Designing a minibinder against a bacterial thioesterase domain

A phenylalanine on one of the target's strands is the most distinctive residue at this site. Around it lie aliphatic and polar side chains, and beside it is a short loop of threonine, asparagine and threonine. The target is a thioesterase domain-containing protein from bacteria, and the binder is a helical design of 69 residues. Every structure and binding outcome here comes from computation, with nothing measured.

Target sequence: MIKRSMNETNQGFMLSLGGLDLTKVDTSNYEFSVVIQEMHLNTGKIAHGGFLSTVADTGMGTAAHQVAGDKRCVTISLEMKFISAASLGEKLLGKVKILKKTNTLVFISCEINSSEKIIATSSGVWKILN

Starting binder: GLSSSFAAAFASLSDEELKQMLEDEKDEFKKFFKKKGNKKYGSDDFNMTLEEFKAFLASILFEAFLKSD

Backbone model:
Amino acid sequence: MIKRSMNETNQGFMLSLGGLDLTKVDTSNYEFSVVIQEMHLNTGKIAHGGFLSTVADTGMGTAAHQVAGDKRCVTISLEMKFISAASLGEKLLGKVKILKKTNTLVFISCEINSSEKIIATSSGVWKILN
Amino acid sequence: GLSSSFAAAFASLSDEELKQMLEDEKDEFKKFFKKKGNKKYGSDDFNMTLEEFKAFLASILFEAFLKSD
């Protein structure tokens, strides 16, 4: 099994946030990592919920795009649960799992951790565009 | 659970959008129900009402669908 870098997704909005280290692990599993920088913080000086949502959406959406044979996919739904705070300098590891691909939909989950601490979990649905 | 998360994901869709989703995915759903031995929804005359579909999306059975081949 050979892991594959997916860092070509670091364009536009994700690039403006410092990029994301994203890797395909196998057909159903992807991983990403990011280090929390000052620009990612909310006013309370912890990782902004919007930033966590963006990295989850990017990682899960890239997985959807891949399993859909490089067809365009759009996010229909992204649900986030924010479990623990992440502070400046923490390295976050996201684990993305494709749950199911149907004719036009991809169902995906994601768990974002800092070491052993769960920072956030996510689930979502992507629509495959023809 | 996962089923409640995805039911919430579809909660903002109109009835027409949900009907279109059901039509677009009917073969996948029919295949799943046929494998489960469900006579009503596993037949070639697959006909699930919108209310039955909403209930399915919120059910533990939908979690089984997500885990199925």
């Amino acid at each position: 099994m050979i892991k594959r870098s997916m860092n070509e997704t670091n364009q536009g909005f994700m690039l403006s946030l410092g990029g994301l280290d994203l890797t395909k692990v196998d057909t159903s599993n992807y991983e990403f990592s990011v280090v929390i920088q000052e620009m990612h913080l909310n006013t309370g000086k912890i990782a902004h919920g919007g930033f966590l949502s963006t990295v989850a959406d990017t990682g899960m959406g890239t997985a959807a795009h891949q399993v859909a044979g490089d067809k365009r996919c759009v996010t229909i739904s992204l649900e986030m649960k924010f479990i623990s705070a992440a502070s400046l300098g923490e390295k976050l590891l996201g684990k993305v799992k494709i749950l199911k691909k149907t004719n036009t939909l991809v169902f995906i989950s994601c768990e974002i951790n800092s070491s052993e601490k769960i920072i956030a979990t996510s689930s979502g649905v992507w629509k495959i565009l023809n | 659970g996962l089923s409640s998360s995805f039911a919430a994901a579809f909660a903002s869709l109109s009835d027409e959008e949900l009907k279109q989703m059901l039509e677009d995915e009917k073969d996948e759903f029919k295949k799943f129900f046929k494998k489960k031995g469900n006579k009503k929804y596993g037949s070639d005359d697959f006909n699930m009402t919108l209310e039955e579909f909403k209930a399915f999306l919120a059910s533990i059975l939908f979690e089984a669908f997500l885990k199925s081949d």

That phenylalanine is target F107, and the loop is T102, N103 and T104. Each round makes one replacement in the reference, meaning the best design so far, and is judged against it.

Round 1. S68D changes a serine in the binder's tail that hydrogen-bonds to target K100 through both its backbone and its side chain. Relative to the reference, the variant is predicted to bind about the same, and it is not kept. D68 retains only the backbone bond. A negative charge near a lysine looks attractive, but no salt bridge appears in the model.

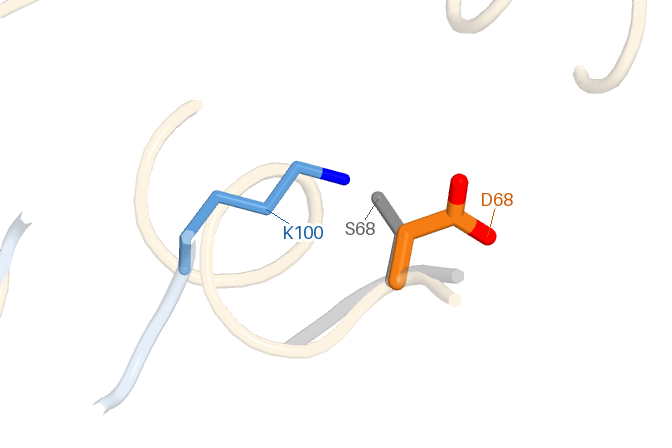
S68D beside target K100, with the old side chain in gray, the new one in orange and target residues in blue. Each close-up shows one of several predicted models, with close polar atoms joined by dashes; some don't hold up in repeat predictions, and the text doesn't count them.

Round 2. A9P replaces an alanine in binder helix 1 that only grazes target S77 and V125. Carrying A9P, the binder is predicted to bind worse than the reference. The model cannot place it reliably on the target. Proline has no amide hydrogen to donate within a helix, so it probably distorts the segment that presents binder F6 and F10.

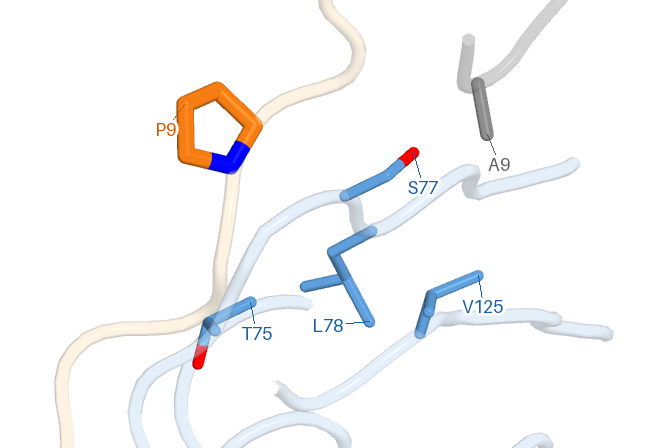
A9P laid onto the reference pose, near target T75, S77, L78 and V125.

Round 3. F6S replaces a helix 1 phenylalanine that lies across target L99, F107, S123, G124 and V125. The modelled complex with this variant is less tight than the reference, and no dependable binding arrangement emerges. Glycine has no side chain, so G124 likely leaves room for a broad ring, a space that a small, polar serine cannot fill.

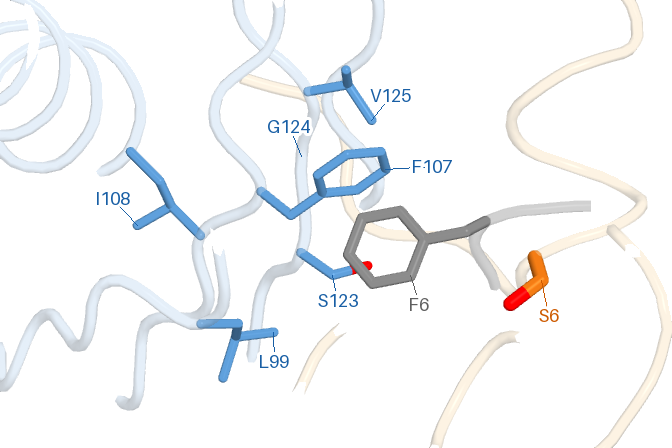
F6S laid onto the reference pose, with target L99, F107, S123, G124 and V125.

Round 4. F6T puts threonine in place of the same ring, on the patch running from target L99 and F107 to V125. If we introduce it, we can expect looser binding. Again the binder's position is uncertain. Threonine offers a methyl group more than serine, but that is presumably still far too little nonpolar surface.

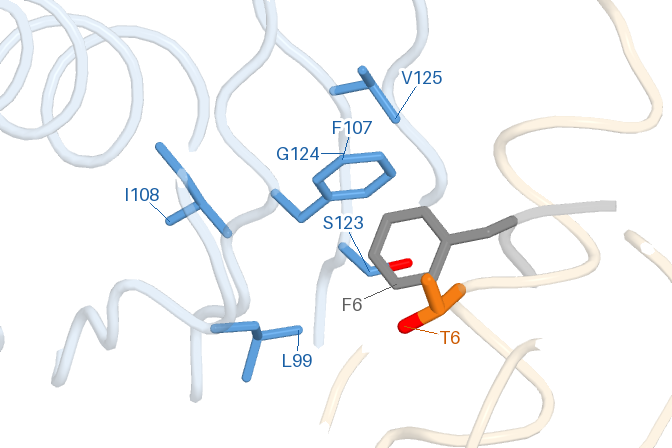
F6T with target L99, F107, S123, G124 and V125.

Round 5. F10S changes the phenylalanine one helical turn along, which rests on target F107 and V125. The replacement appears detrimental to predicted binding, and the model settles on no trustworthy complex. Binder positions 6 and 10 form a hydrophobic stripe, and a serine probably leaves part of the target's nonpolar surface uncovered.

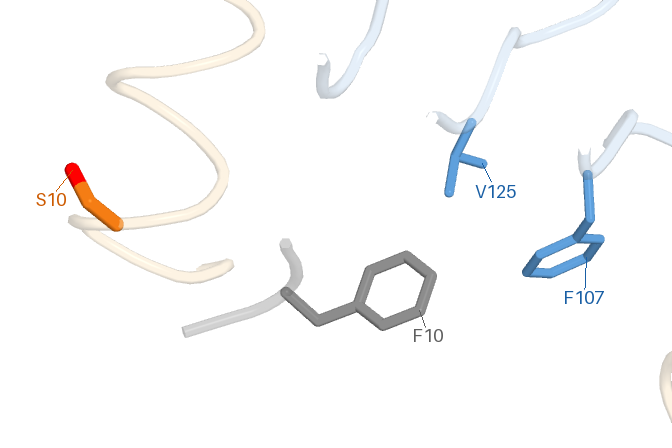
F10S laid onto the reference pose, with target F107 and V125.

Round 6. F62T replaces a phenylalanine that reaches target F107 from binder helix 4. Computed binding deteriorates versus the reference, with no reliable placement to inspect. The short, polar threonine probably cannot reach the target's ring. It may also weaken the binder's own core, and this result cannot separate the two effects.

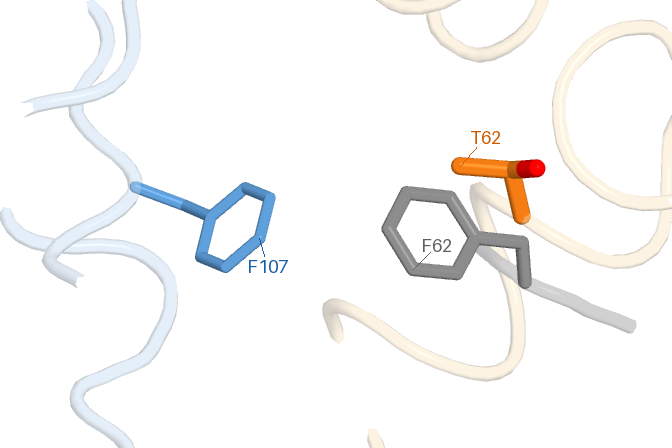
F62T with target F107.

Round 7. M21I changes a helix 2 methionine that leans against target L105. Relative to the reference, the variant is predicted to bind better, and it becomes the new reference. I21 itself only brushes L105 and K127, but binder F10 now meets L105 and binder L13 reaches target I76. Meanwhile, binder L2 leaves target L99, binder E28 leaves T102, and binder D24 loses its salt bridge to K127. The shorter, branched side chain may let the helices settle differently, with the benefit arising at neighboring positions.

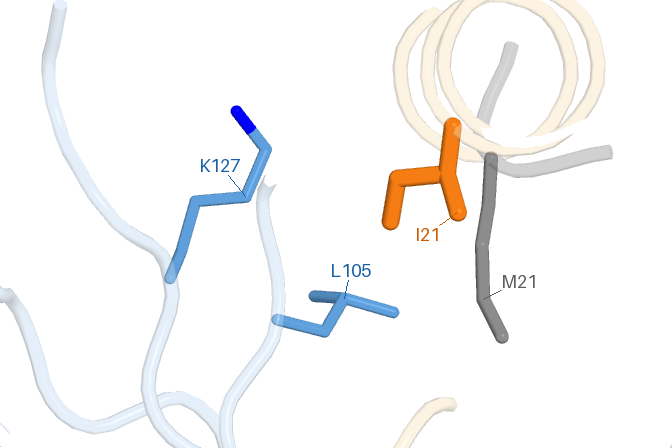
M21I with target L105 and K127.

Round 8. F6I tries a fully hydrophobic replacement for the ring that covers target L99, F107 and the S123 to V125 stretch. Carrying F6I, the binder is expected to bind worse than the reference. I6 holds on to F107 alone. Binder L2 and E28 regain their contacts, but binder F10 loses target L105, and binder D24 and E25 lose contacts with N103. Taken with serine and threonine, this suggests that position 6 needs the reach and flat shape of the ring as well as its hydrophobicity.

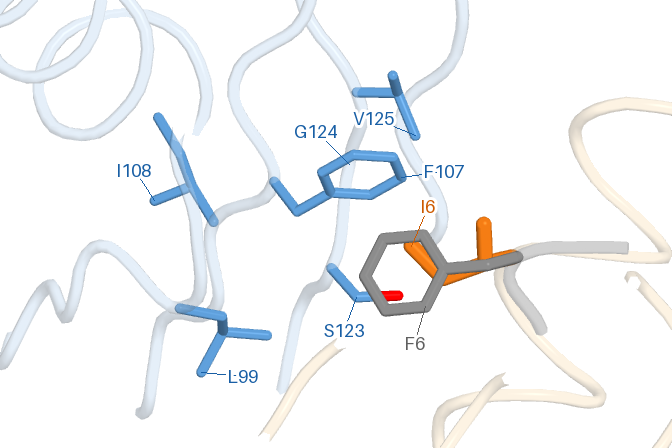
F6I with target L99, F107, S123, G124 and V125.

Round 9. F10S returns on the M21I background, where the phenylalanine touches target L105 as well as F107 and V125. The complex is predicted to be far less tight than the reference, and the binder finds no convincing position. The penalty is larger than in round 5, plausibly because F10 now covers more of the target.

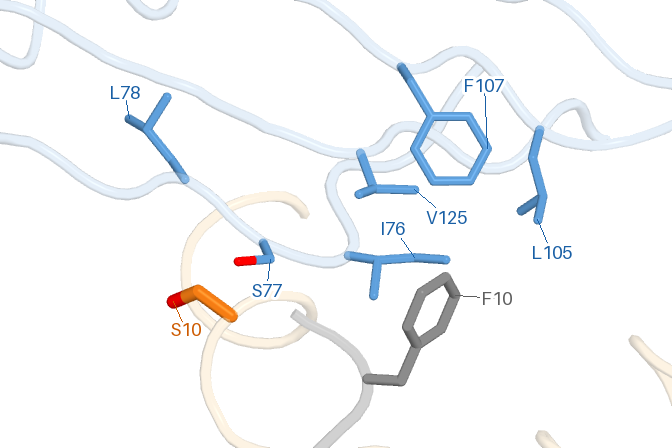
F10S laid onto the reference pose, with target I76, S77, L105, F107 and V125.

Round 10. F65I replaces a helix 4 phenylalanine lying against target K100 and T102. If we introduce it, the prediction is much looser binding, with no dependable model of the complex. Both target residues are polar, yet the lysine's carbon chain and the threonine's methyl group offer a surface for a flat ring. Isoleucine is probably too short and too bulky near the backbone to use it.

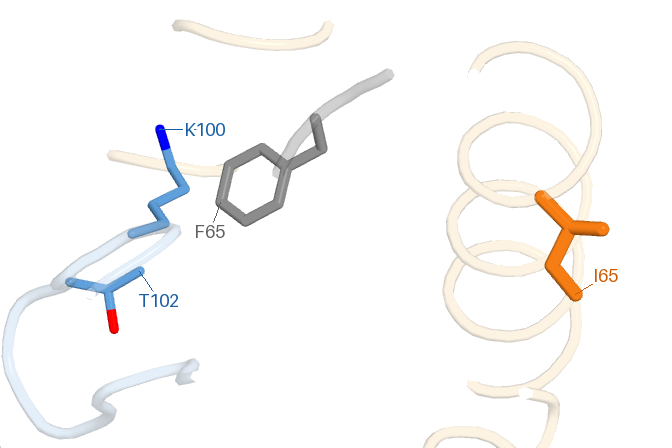
F65I laid onto the reference pose, with target K100 and T102.

Round 11. E25D shortens a helix 2 glutamate that hydrogen-bonds to target T102 and T104 and to the backbone of N103 and T104, while also touching N103. The replacement appears beneficial to predicted binding and joins M21I in the reference. D25 keeps those hydrogen bonds and trades the N103 packing for close contact with both threonines. Hydroxyls and backbone amides make good partners for a carboxylate, and aspartate likely supplies one with a snugger fit and less flexibility to give up.

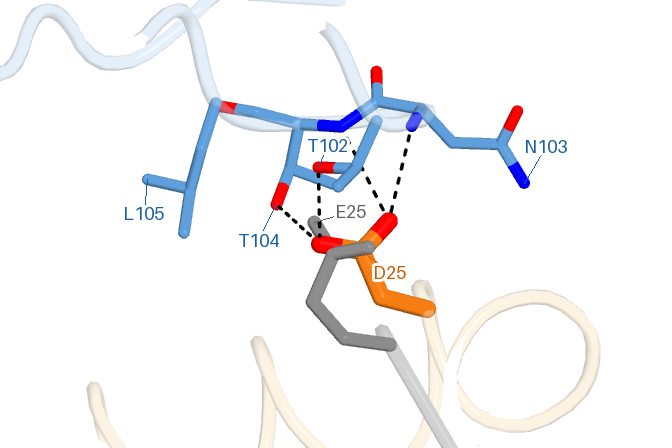
E25D with target T102, N103, T104 and L105.

Round 12. S5L enlarges a helix 1 serine that, in the current reference, sits at the fringe of target E79 and S123. Modelled binding deteriorates versus the reference. L5 does settle against S123, but binder F10 loses target V125. The added bulk may nudge helix 1 out of place, and a leucine probably gains little among such polar neighbors.

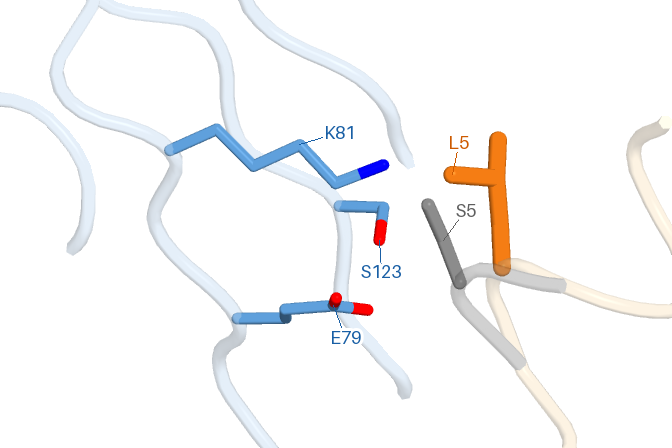
S5L with target E79, K81 and S123.

Round 13. E28D shortens another helix 2 glutamate, which in this reference is back in contact with target T102. Relative to the reference, the variant is predicted to bind better, so it is carried forward. D28 keeps the T102 contact and forms a hydrogen bond to the N103 backbone, while binder D25 gives up its own bond there. The two aspartates may share the loop more comfortably than one can cover it alone.

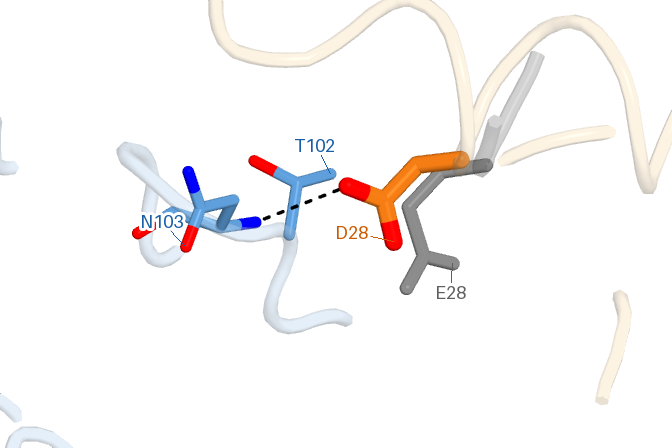
E28D with target T102 and N103.

Round 14. G1S changes the binder's first residue, which has no lasting contact with the target. Carrying G1S, the binder is predicted to bind like the reference, and the glycine stays. Serine finds no steady partner either, as one might expect at a free chain end.

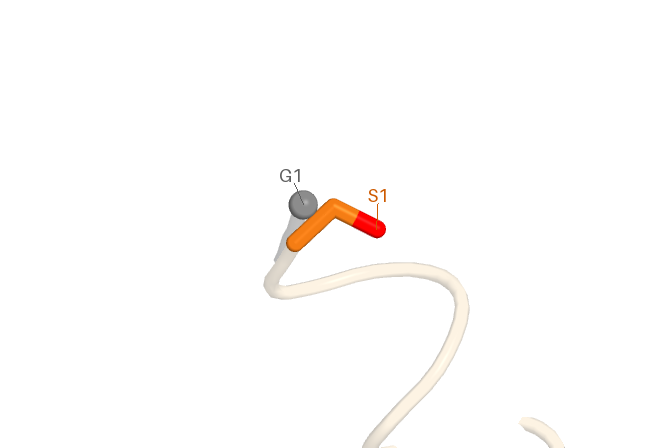
G1S, with no target residue close enough to be drawn.

Round 15. S5Y puts an aromatic residue in place of the serine that skims target E79, K81 and S123. The computed complex is less tight than the reference. Y5 nevertheless lies against E79 and S123 and hydrogen-bonds to their backbone, so the contacts do not explain the loss. Since leucine also fares worse, the simplest inference is that this position prefers a small side chain.

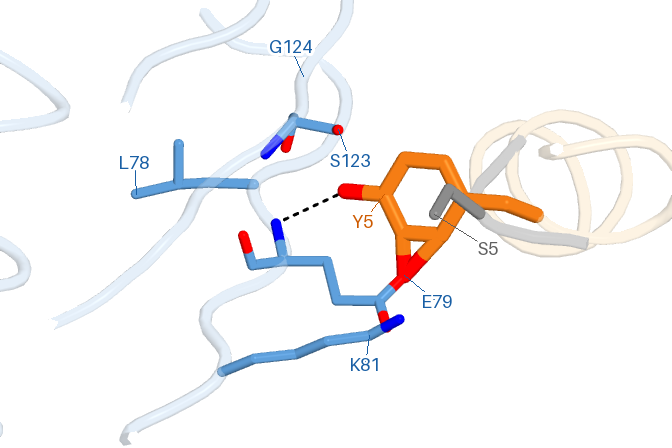
S5Y with target E79, K81, S123 and G124.

Round 16. D69F replaces the binder's last residue, an aspartate in only glancing contact with target K100. If we introduce it, we can expect much looser binding. F69 is just as marginal to K100, so direct contacts do not account for a drop this large. Losing a negative charge near the target's lysines may matter, as may leaving a hydrophobic ring exposed.

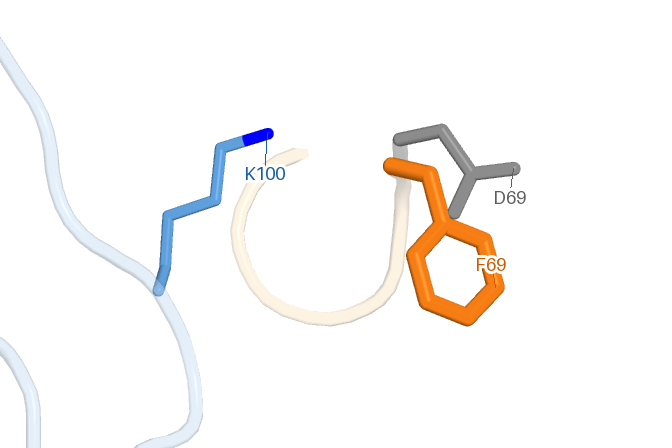
D69F with target K100.

Round 17. F10L swaps the ring resting on target L105, F107 and V125 for an aliphatic side chain. The replacement appears beneficial to predicted binding and enters the reference. L10 keeps L105 and F107 but lets go of V125, and binder L2 gains a contact with target S109. Read alongside the serine results, this suggests that position 10 needs hydrophobic bulk without needing a ring. The smaller leucine may let helix 1 seat more comfortably.

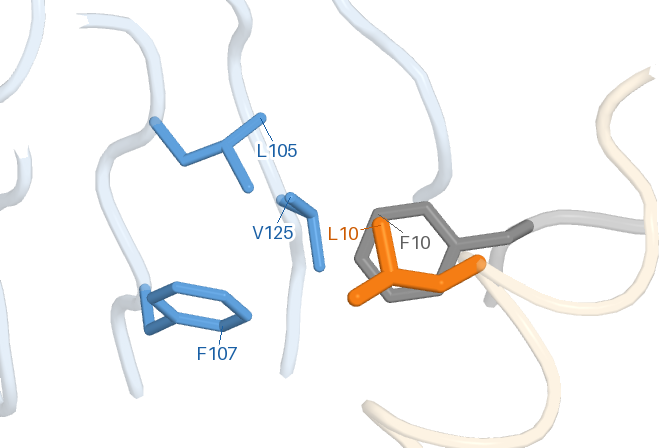
F10L with target L105, F107 and V125.

Round 18. N47K changes a binder loop residue that makes no persistent contact with the target. Predicted binding holds steady versus the reference, and the replacement is not kept. K47 also stays clear of the target, so its added charge probably has little to act on.

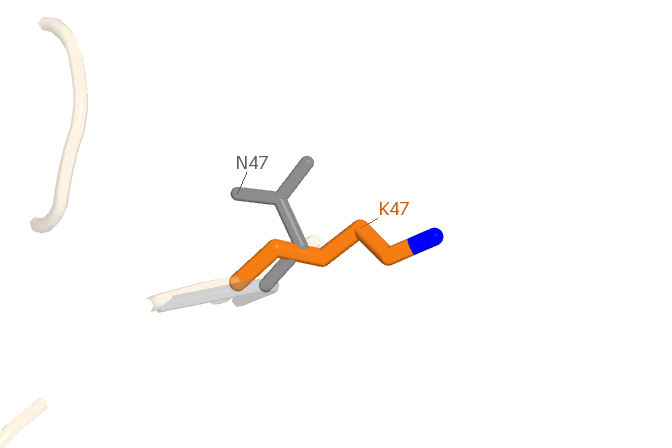
N47K, with no target residue close enough to be drawn.

The best design overall is the starting binder with F10L+M21I+E25D+E28D. It is predicted to bind far better than the start, and its interface is modelled with confidence.

Final binder: GLSSSFAAALASLSDEELKQILEDDKDDFKKFFKKKGNKKYGSDDFNMTLEEFKAFLASILFEAFLKSD

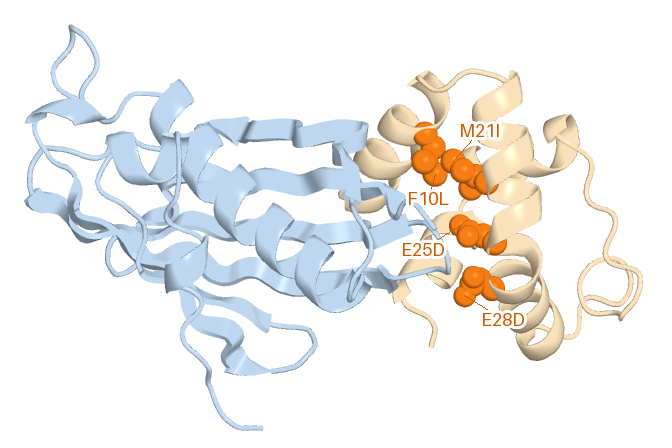
The whole final complex, with the target in pale blue, the binder in pale orange and the side chains that differ from the start as orange spheres.

For this target, the predictions favor a hydrophobic cluster around F107, supplied by binder F6, L10, F62 and L66. Phenylalanine is preferred over every alternative tried at binder positions 6, 62 and 65, the last of which covers target K100 and T102. Position 10 does best with leucine, and position 21, beside target L105, prefers isoleucine to methionine. At the target's T102 to T104 loop, the models favor short acidic side chains at binder positions 25 and 28, hydrogen-bonding to the threonines and the backbone.

At the edges, the predictions favor a small serine at binder position 5 and keeping the terminal aspartate, while the replacements tried at positions 1, 47 and 68 make little difference. They argue against proline within helix 1, small polar residues in the hydrophobic cluster, isoleucine in place of the rings at 6 and 65, and bulky side chains at 5 or 69, even where that bulk adds contacts.